Designing an antibody Fv against a bacterial DUF4258 domain-containing protein

The target was a bacterial DUF4258 domain-containing protein: MKTALDLRSIDWERHVLERLLQRSIPREAVIEVLKIGECIEDYPDDRPFPSGLFLGWHGGKPLHVVVALNELAPRLFIITAYEPDLKHFEPDFRTRRGQ

The starting Fv, with its heavy and light chains each numbered sequentially, was: VH: EVQLVESGGGLVQPGRSLRLSCTASGFTFSSYDMSWVRQAPGKGLEWVAEIENRKLGYHTEYAESVKGRFTISRDDSKSIVYLQMNSLRTEDTALYYCTRIGKVYVPDLNSLAYAMDVWGKGTTVTVSS VL: DIQMTQSPSSVSASVGDRVTITCRASQSVGSALNWYQQKPGKAPKLLIYAASTLQSGVPSRFSGSGSGTDFTLTISSLQPEDFASYFCQQSDSAAKTFGGGTKVEME

Predicted starting complex, target first:
């Protein structure tokens, strides 16, 4: 997912918003990562739609956002967002540990 | 052919531990969330635990009845999901199913739906003195 | 966790009968409601997802309806292969809880 995202048609499903609340992640932080963050993993063959993992920062903390994109509609689905840990990522929060 | 095969079940005494394995084949394992569902003899289905796929961060969720005792994990390089069951109780006696969580677009709702679209045959755990 | 209450717990029916099974959630789950069929000695099989969408390969005599807290599975004309147990499941939360099941058995 290397193209600029259209943020005007975003799916904010209830269970995603509840998960963000549980993780103390505001919707504004998710939007900021999608606007100015870096797509660090691209999944063009994901189903039902291509998806991507974005890295950004909010309040000095790293944030990962996973989105799927229906390019035809268009519509952007927020799949999840979380603060990455050092168990699975190097300190740059873009490089996975191991394979 | 998409397939899930569970193993590791058996007869154990209360308080003991057991580790179940589920070997996946026929699909890109690292792209799917995985779950364990159990069914006590003559009873209904009970969701037990779930683990996210790689890009979602591998987060886990547990039923209250097993939280603190069971641990779900996965090894994407081997296409295996595990259930480590500690401090087993007689009420944990069940057939344990491994499941795959499918994600499907629903055009009428313009939304994504999640459902257990692939099931293994199960492995039996009996906890008895 | 969201509690799922299924009724009836069992129904005796004959081939050709219309069978209706209901499922109630303790709080709204929108349309995030699935139905599974389980035949004796077999693993469950997905029938319906998103309340009303039939899984591929499922006969059109099966239908689902409802949203929010109240859901219905209907078998319009029962066939011999439909004698089985049926389970609803909400998928709105991470804890994907099931209803208690409904056994459809031969009268």
């Amino acid at each position: 997912m290397k193209t600029a995202l259209d943020l005007r048609s975003i799916d904010w499903e209830r269970h995603v918003l509840e998960r963000l609340l549980q993780r103390s992640i505001p919707r504004e932080a998710v939007i900021e990562v999608l606007k100015i963050g870096e797509c660090i993993e691209d999944y063009p063959d994901d189903r039902p739609f291509p998806s991507g993992l974005f890295l950004g920062w909010h309040g000095g903390k790293p944030l990962h956002v996973v989105v799927a994109l229906n390019e035809l509609a268009p519509r952007l689905f927020i799949i999840t967002a979380y603060e990455p840990d050092l168990k699975h990522f190097e300190p740059d929060f873009r490089t996975r540990r191991g394979q | 052919e998409v397939q899930l095969v569970e193993s590791g079940g058996g007869l154990v005494q209360p308080g003991r531990s057991l580790r179940l394995s589920c070997t996946a084949s026929g699909f890109t394992f690292s792209s799917y969330d995985m779950s364990w569902v159990r069914q006590a003899p003559g009873k209904g289905l009970e969701w037990v635990a779930e683990i996210e796929n790689r890009k979602l961060g591998y987060h886990t969720e547990y039923a209250e009845s097993v939280k603190g005792r069971f641990t779900i994990s996965r090894d994407d390089s081997k296409s295996i999901v595990y259930l480590q069951m500690n401090s087993l109780r007689t009420e944990d006696t069940a057939l344990y199913y491994c499941t795959r969580i499918g994600k499907v677009y629903v055009p009428d709702l313009n939304s994504l739906a999640y459902a257990m679209d692939v099931w293994g045959k199960g492995t039996t755990v009996t906890v008895s003195s | 966790d969201i509690q799922m209450t299924q009724s009836p717990s069992s129904v005796s029916a004959s081939v050709g009968d219309r069978v209706t099974i209901t499922c109630r959630a303790s709080q709204s789950v929108g349309s995030a409601l699935n139905w599974y069929q389980q035949k004796p000695g077999k693993a469950p099989k997905l029938l319906i997802y998103a309340a009303s969408t039939l899984q591929s390969g499922v006969p059109s005599r099966f239908s689902g309806s409802g949203s929010g807290t109240d859901f219905t599975l209907t078998i319009s004309s029962l066939q011999p292969e439909d004698f089985a147990s049926y389970f609803c499941q909400q998928s709105d939360s991470a804890a994907k809880t099931f209803g208690g099941g409904t056994k459809v058995e031969m009268e």

All structures and binding outcomes here were predicted by computation, and none was measured in an experiment.

Trial 1. Heavy Lys103Ile was predicted to make the Fv bind the target better. This CDR-H3 residue rested against target Pro48 both before and after the change. A branched hydrocarbon probably suited the nonpolar proline ring better than a flexible, charged lysine did. The variant became the parent sequence, the base for further substitutions.

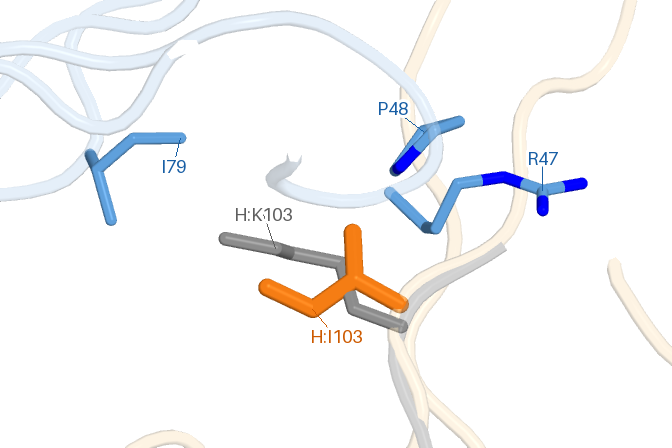
Heavy Lys103Ile is shown with the old side chain in gray, the new one in orange, and target Arg47, Pro48 and Ile79 in blue. The close-ups each come from a single predicted structure, whose polar contacts are dashed; the text counts only contacts that most of the models share.

Trial 2. What heavy Glu52Met did to predicted binding was weaken it. In the parent sequence, this CDR-H2 glutamate formed salt bridges with target Arg19 and Arg23, whereas methionine only lay against Arg19. Losing the charge pairing was the likely cost, and Glu52 stayed.

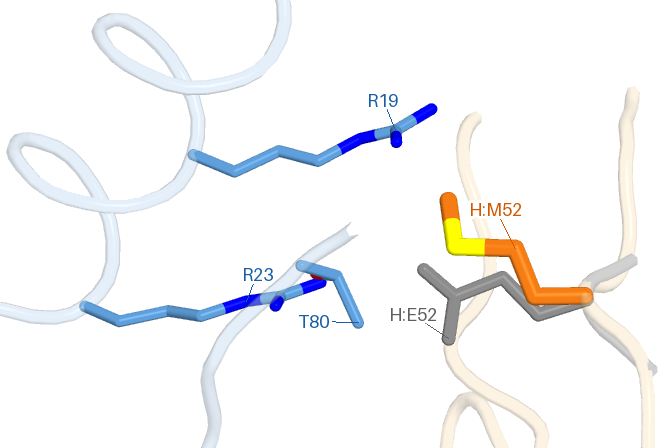
Heavy Glu52Met is shown beside target Arg19, Arg23 and Thr80.

Trial 3. With heavy Leu56Glu, light Val29Ile and light Ala94Ile, computed binding increased. Heavy Glu56 kept the leucine's contacts with target Ile79 and Thr80 but let go of Val66. In CDR-L3, Ile94 settled against target Glu18 and Arg19, which alanine had only grazed, while light position 29 had no lasting target contact in either form. The trial could not show which substitution mattered, and all three entered the parent sequence.

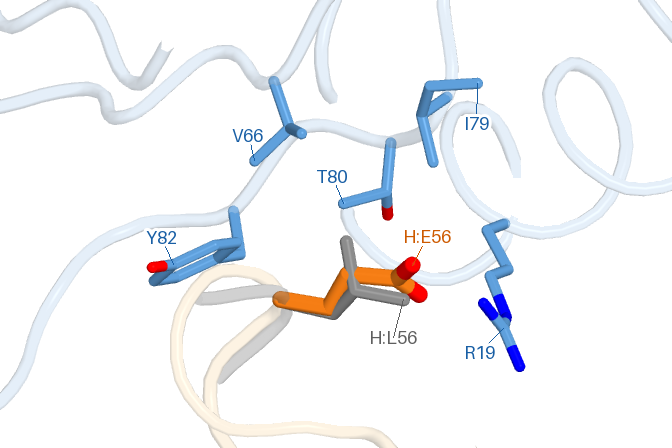
Heavy Leu56Glu is shown among target Arg19, Val66, Ile79, Thr80 and Tyr82.

Trial 4. Heavy Arg54Thr, Gly57Pro and Ser111Met, when placed in the parent sequence, shifted modelled binding sharply for the worse. Thr54 hydrogen-bonded to target Arg96, Pro57 leaned on target Tyr82 and His88, and Met111 remained as peripheral as the serine. Elsewhere, heavy Asn110 gained a hydrogen bond to target Asp11, but heavy Glu52, Glu56 and His59 lost their respective contacts with target Arg23, Ile79 and Tyr82. Proline may have distorted CDR-H2, though it was not tested alone. None of the three was kept.

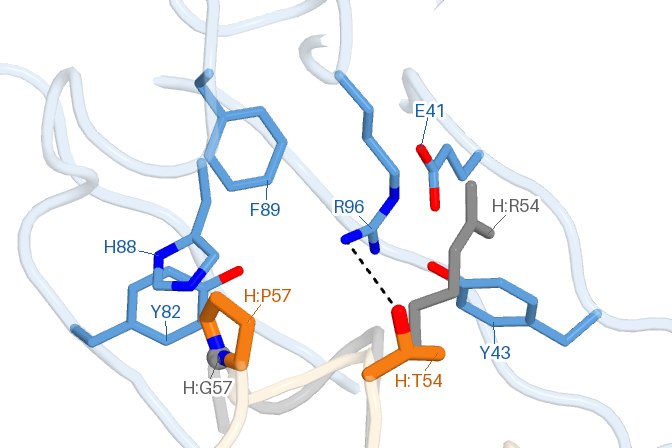
Heavy Arg54Thr and Gly57Pro appear with target Tyr82, His88 and Arg96.

Trial 5. Swapping in heavy Arg54Lys, Glu56Tyr and His59Leu left the Fv a much weaker predicted binder. Lys54 met target Arg96 as arginine had, and Tyr56 added contact with target Val66. Leu59 touched target Arg19 and Tyr82 but lacked the histidine's hydrogen bond to Arg23. Heavy Glu52 also lost its salt bridge to that arginine, and heavy Lys55 slipped off target Val66. These losses plausibly outweighed a new hydrogen bond from light Ser93 to target Glu18, and the parent sequence stood.

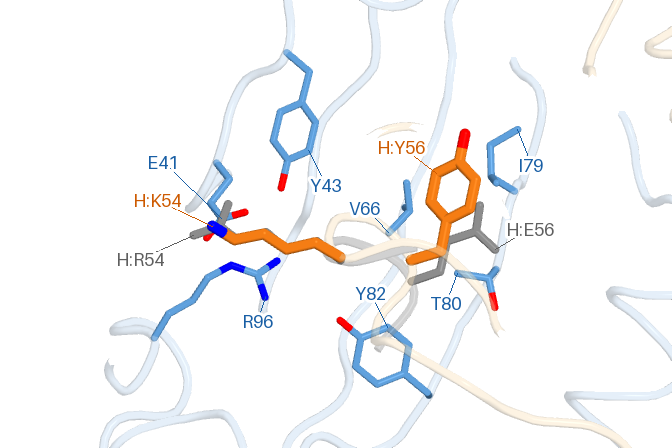
Heavy Glu56Tyr and Arg54Lys appear with target Val66, Ile79, Thr80 and Arg96.

Trial 6. Heavy Glu56Leu, heavy Ile103Lys and light Ile94Ala were predicted to make the Fv bind far worse. They restored the starting sequence everywhere except light position 29. Leu56 regained target Val66, Lys103 still met target Pro48, and Ala94 merely brushed target Glu18. These modest contact changes hardly explained so large a drop, but light Ile29 evidently could not sustain the earlier gains alone. The reversions were discarded.

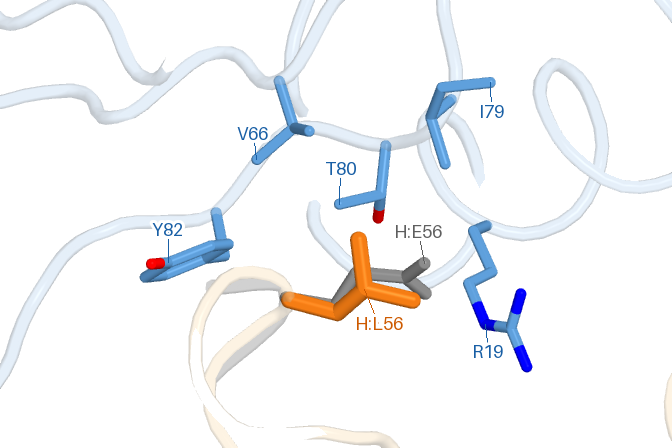
Heavy Glu56Leu is shown near target Val66, Ile79 and Thr80.

Trial 7. The effect of heavy Arg54Glu, Ser111Asp and Leu112Phe on computed binding was to weaken it greatly. In the parent sequence, Arg54 lay against target Arg96, Ser111 skimmed target Glu13 and Phe77, and Leu112 nestled against target Phe49 and Phe77. The variant could not be placed reliably on the target, so there were no new contacts to interpret. Repulsion near Glu13 or crowding by the larger ring remained guesses, and the set was dropped.

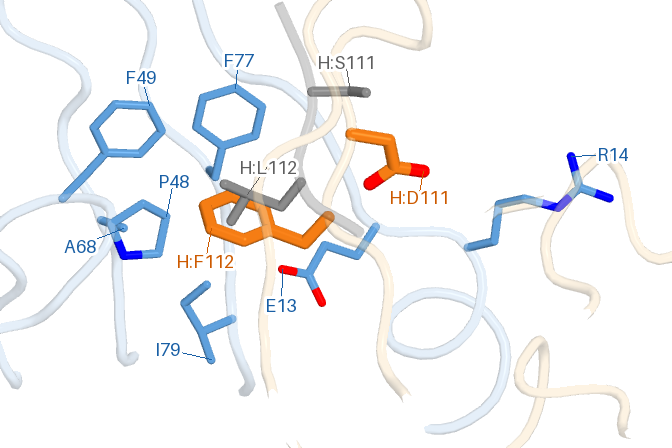
Heavy Leu112Phe and Ser111Asp are drawn with target Glu13, Pro48, Phe49 and Phe77.

Trial 8. For heavy Ser31Phe, heavy Arg54Lys and light Ile94Val, the predicted change in binding was a decrease. In CDR-H1, Phe31 spread over target Tyr43, Asp45 and Asp46, where serine had scarcely reached Asp46. Lys54 lost the backbone hydrogen bond to target Arg96, and Val94 traded packing against target Glu18 for a backbone hydrogen bond. Covering acidic groups with a nonpolar ring may have been costly, since they prefer water or polar partners. The parent sequence was retained.

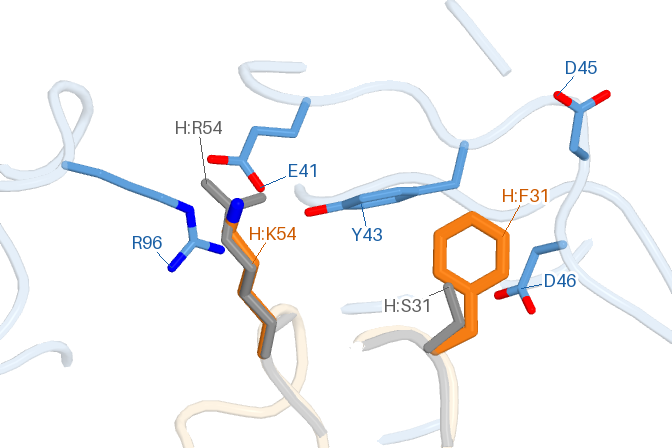
Heavy Arg54Lys and Ser31Phe are drawn with target Tyr43, Asp45, Asp46 and Arg96.

Trial 9. Introduced into the parent sequence, heavy Glu52Ser, Arg54Gln and Asn110Glu shifted modelled binding unfavorably. Glu110 formed a salt bridge with target Arg75 in place of a backbone hydrogen bond. Gln54 removed the like-charge pairing with target Arg96 but also lost the backbone hydrogen bond there. Ser52 made no stable contact, giving up the salt bridges to target Arg19 and Arg23. Given trial 2, that loss was the leading suspect, and nothing was carried forward.

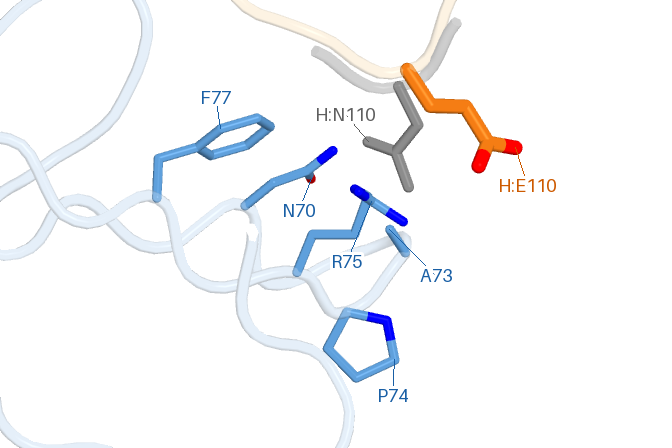
Heavy Asn110Glu is shown beside target Asn70, Arg75 and Phe77.

Trial 10. Swapping in light Ile94Ala alone left the Fv an about equally good binder in the prediction. Alanine gave up the packing against target Glu18 and Arg19, and light Asp92 lost its main-chain hydrogen bond with target His15. Those contacts apparently mattered little, which suggested that the gain in trial 3 owed more to heavy Glu56, light Ile29 or both. The parent sequence kept Ile94.

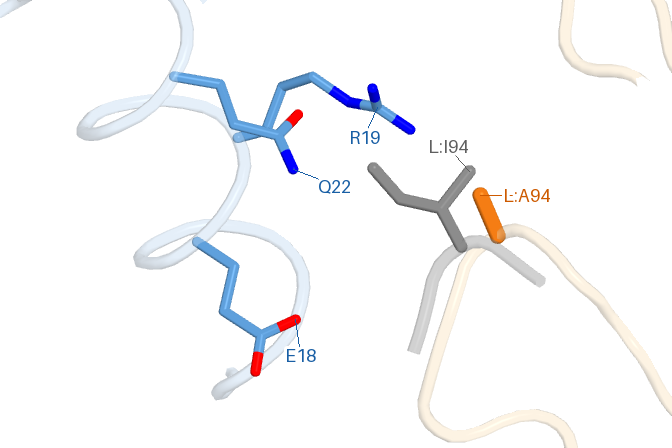
Light Ile94Ala is shown beside target Glu18, Arg19 and Gln22.

Trial 11. Heavy Tyr58Leu, heavy Asn110Asp and light Ile94Leu were predicted to make the Fv bind worse. Leu58 still touched target His88, and Asp110 added a salt bridge with target Arg75. Leu94 held target Arg19 but not Glu18, and light Asp92 again lost its bond to target His15. Similar light-chain losses had been tolerated in trial 10, so suspicion fell on the missing aromatic ring or the new acid, although the contacts did not settle it. The variant was set aside.

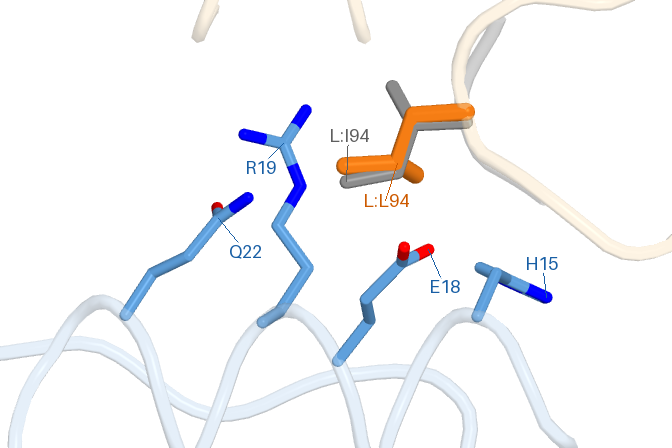
Light Ile94Leu appears with target His15, Glu18, Arg19 and Gln22.

Trial 12. What heavy Lys55Tyr, heavy Val104Tyr and light Gly30Pro did to computed binding was weaken it severely. Lys55 had paired with target Asp46, lain along Tyr43 and Val66, and made a backbone hydrogen bond to Tyr82. Tyrosine preserved only the Tyr43 contact. Heavy position 104 still just grazed target Pro48, and light position 30 still had no steady partner. Removing the lysine seemed the likeliest cause, though changes in loop shape were possible too. All three were rejected.

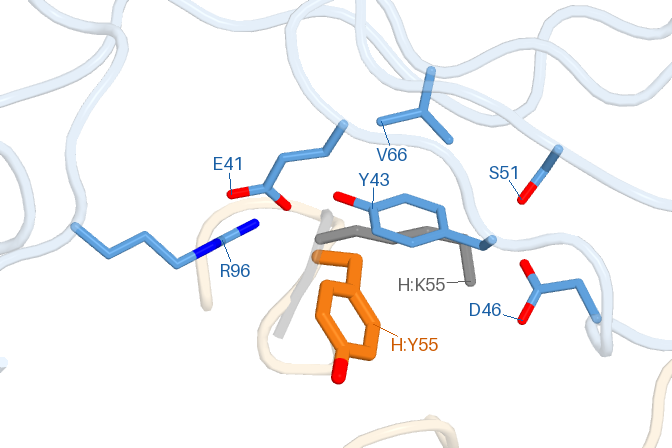
Heavy Lys55Tyr is shown among target Tyr43, Asp46, Ser51 and Val66.

Trial 13. With heavy Lys55Glu, heavy Glu56Asp and light Ile29Arg, predicted binding decreased steeply. Glu55 hydrogen-bonded to target Ser51 but put a negative charge beside Asp46, where a salt bridge had been. The shorter Asp56 reached target Thr80 but no longer Ile79. Arg29, unlike isoleucine, engaged the target, pairing with Glu18 while sitting near the like-charged Arg14. The repulsions probably outweighed the gains, which included a salt bridge from heavy Glu50 to target Arg19. The parent sequence was unchanged.

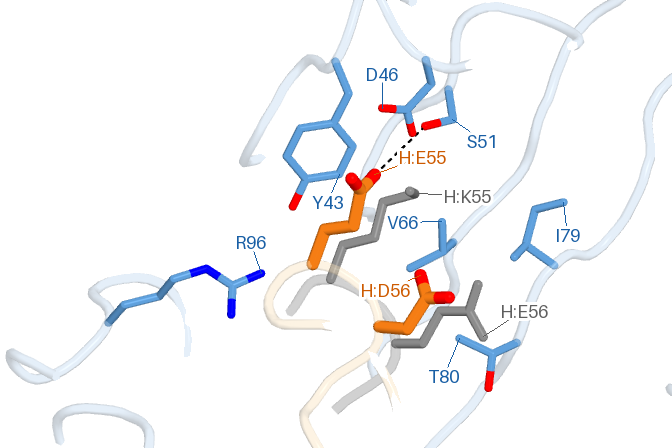
Heavy Lys55Glu and Glu56Asp appear with target Asp46, Ser51, Ile79 and Thr80.

Trial 14. Heavy Gly57Arg, when placed in the parent sequence, moved modelled binding in the unfavorable direction. Arginine pressed against target Tyr82 and His88, which glycine had hardly touched, and added a hydrogen bond to the Glu83 backbone and a salt bridge with Asp85. However, it also brought positive charge near target Arg23. Heavy Glu52 lost its salt bridge to that residue, heavy His59 stopped packing against it, and heavy Tyr58 left target His88. The new contacts seemed to displace more valuable ones, and Gly57 stayed.

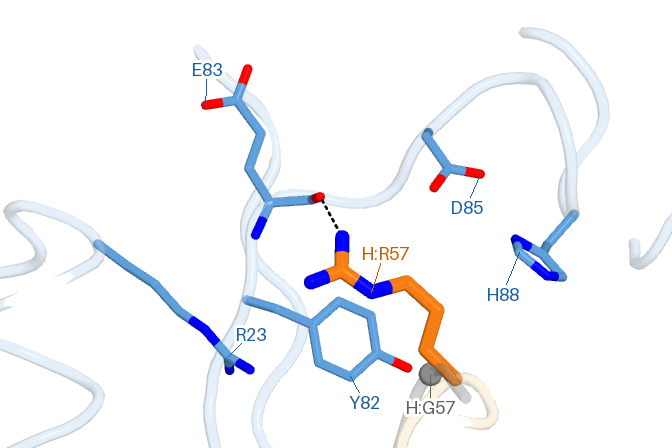
Heavy Gly57Arg is drawn with target Arg23, Tyr82, Glu83, Asp85 and His88.

Trial 15. Swapping in heavy Lys55Glu, Glu56Met and Leu112Val left the Fv a far weaker predicted binder. Glu55 again faced the like charge of target Asp46, while Met56 preserved the contacts with target Ile79 and Thr80. Val112 kept target Phe77 but exchanged Phe49 for Glu13 and Pro48. Nearby, heavy Asn110 and Tyr114 gained hydrogen bonds to target Asp11 and Glu13, respectively, and Asn110 no longer rested on target Arg75. The charge reversal was again a plausible cause, though not isolated, and the set was not kept.

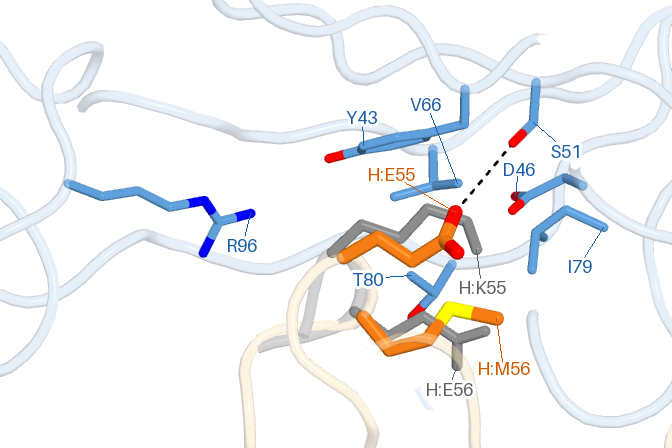
Heavy Lys55Glu and Glu56Met are drawn with target Tyr43, Asp46, Ile79 and Thr80.

The best design came from trial 3 and carried heavy Leu56Glu and Lys103Ile with light Val29Ile and Ala94Ile. It had a confidently modelled interface and was predicted to bind far better than the starting Fv.

Its sequence was: VH: EVQLVESGGGLVQPGRSLRLSCTASGFTFSSYDMSWVRQAPGKGLEWVAEIENRKEGYHTEYAESVKGRFTISRDDSKSIVYLQMNSLRTEDTALYYCTRIGIVYVPDLNSLAYAMDVWGKGTTVTVSS VL: DIQMTQSPSSVSASVGDRVTITCRASQSIGSALNWYQQKPGKAPKLLIYAASTLQSGVPSRFSGSGSGTDFTLTISSLQPEDFASYFCQQSDSIAKTFGGGTKVEME

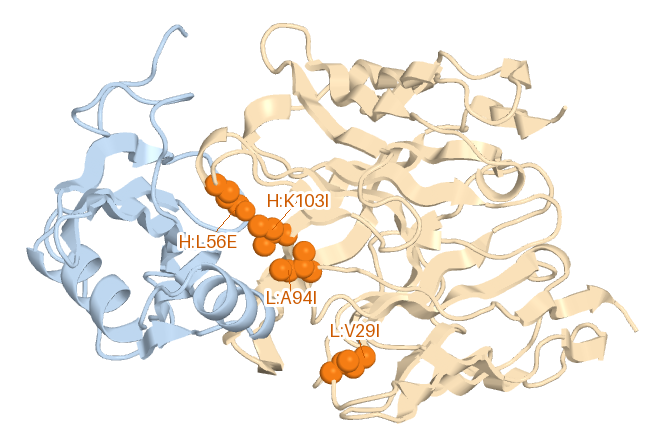
The whole final complex is shown with the target in pale blue, the Fv in pale orange, and the side chains that differ from the start as orange spheres.

The predictions favored an interface carried mainly by CDR-H2 and CDR-H3. In CDR-H2, that meant complementary charges: heavy Glu52 facing target Arg19 and Arg23, and heavy Lys55 facing target Asp46. Glycine was preferred at heavy position 57. The best design also had heavy Arg54 at target Arg96, heavy Glu56 at target Ile79 and Thr80, heavy Tyr58 at target His88, and heavy His59 at target Arg23, although these, like Lys55, were only changed in combinations.

In CDR-H3, the predictions favored nonpolar side chains over target Pro48, Phe49 and Phe77. Heavy Ile103 was the one gain shown in isolation, and heavy Tyr105 and Leu112 covered the rest of that patch. Light Asp92, never varied, supplied an acid for target Arg14, while light position 94 accepted alanine about as well as isoleucine.

The designs predicted to bind less well included those that removed the charge at heavy 52 or 55, enlarged heavy 57, or otherwise disturbed the contacts around target Arg23. Extra salt bridges to target Arg75 or Asp85 did not rescue the variants that made them, so the predictions favored protecting the existing charge pairs over adding contacts at their expense.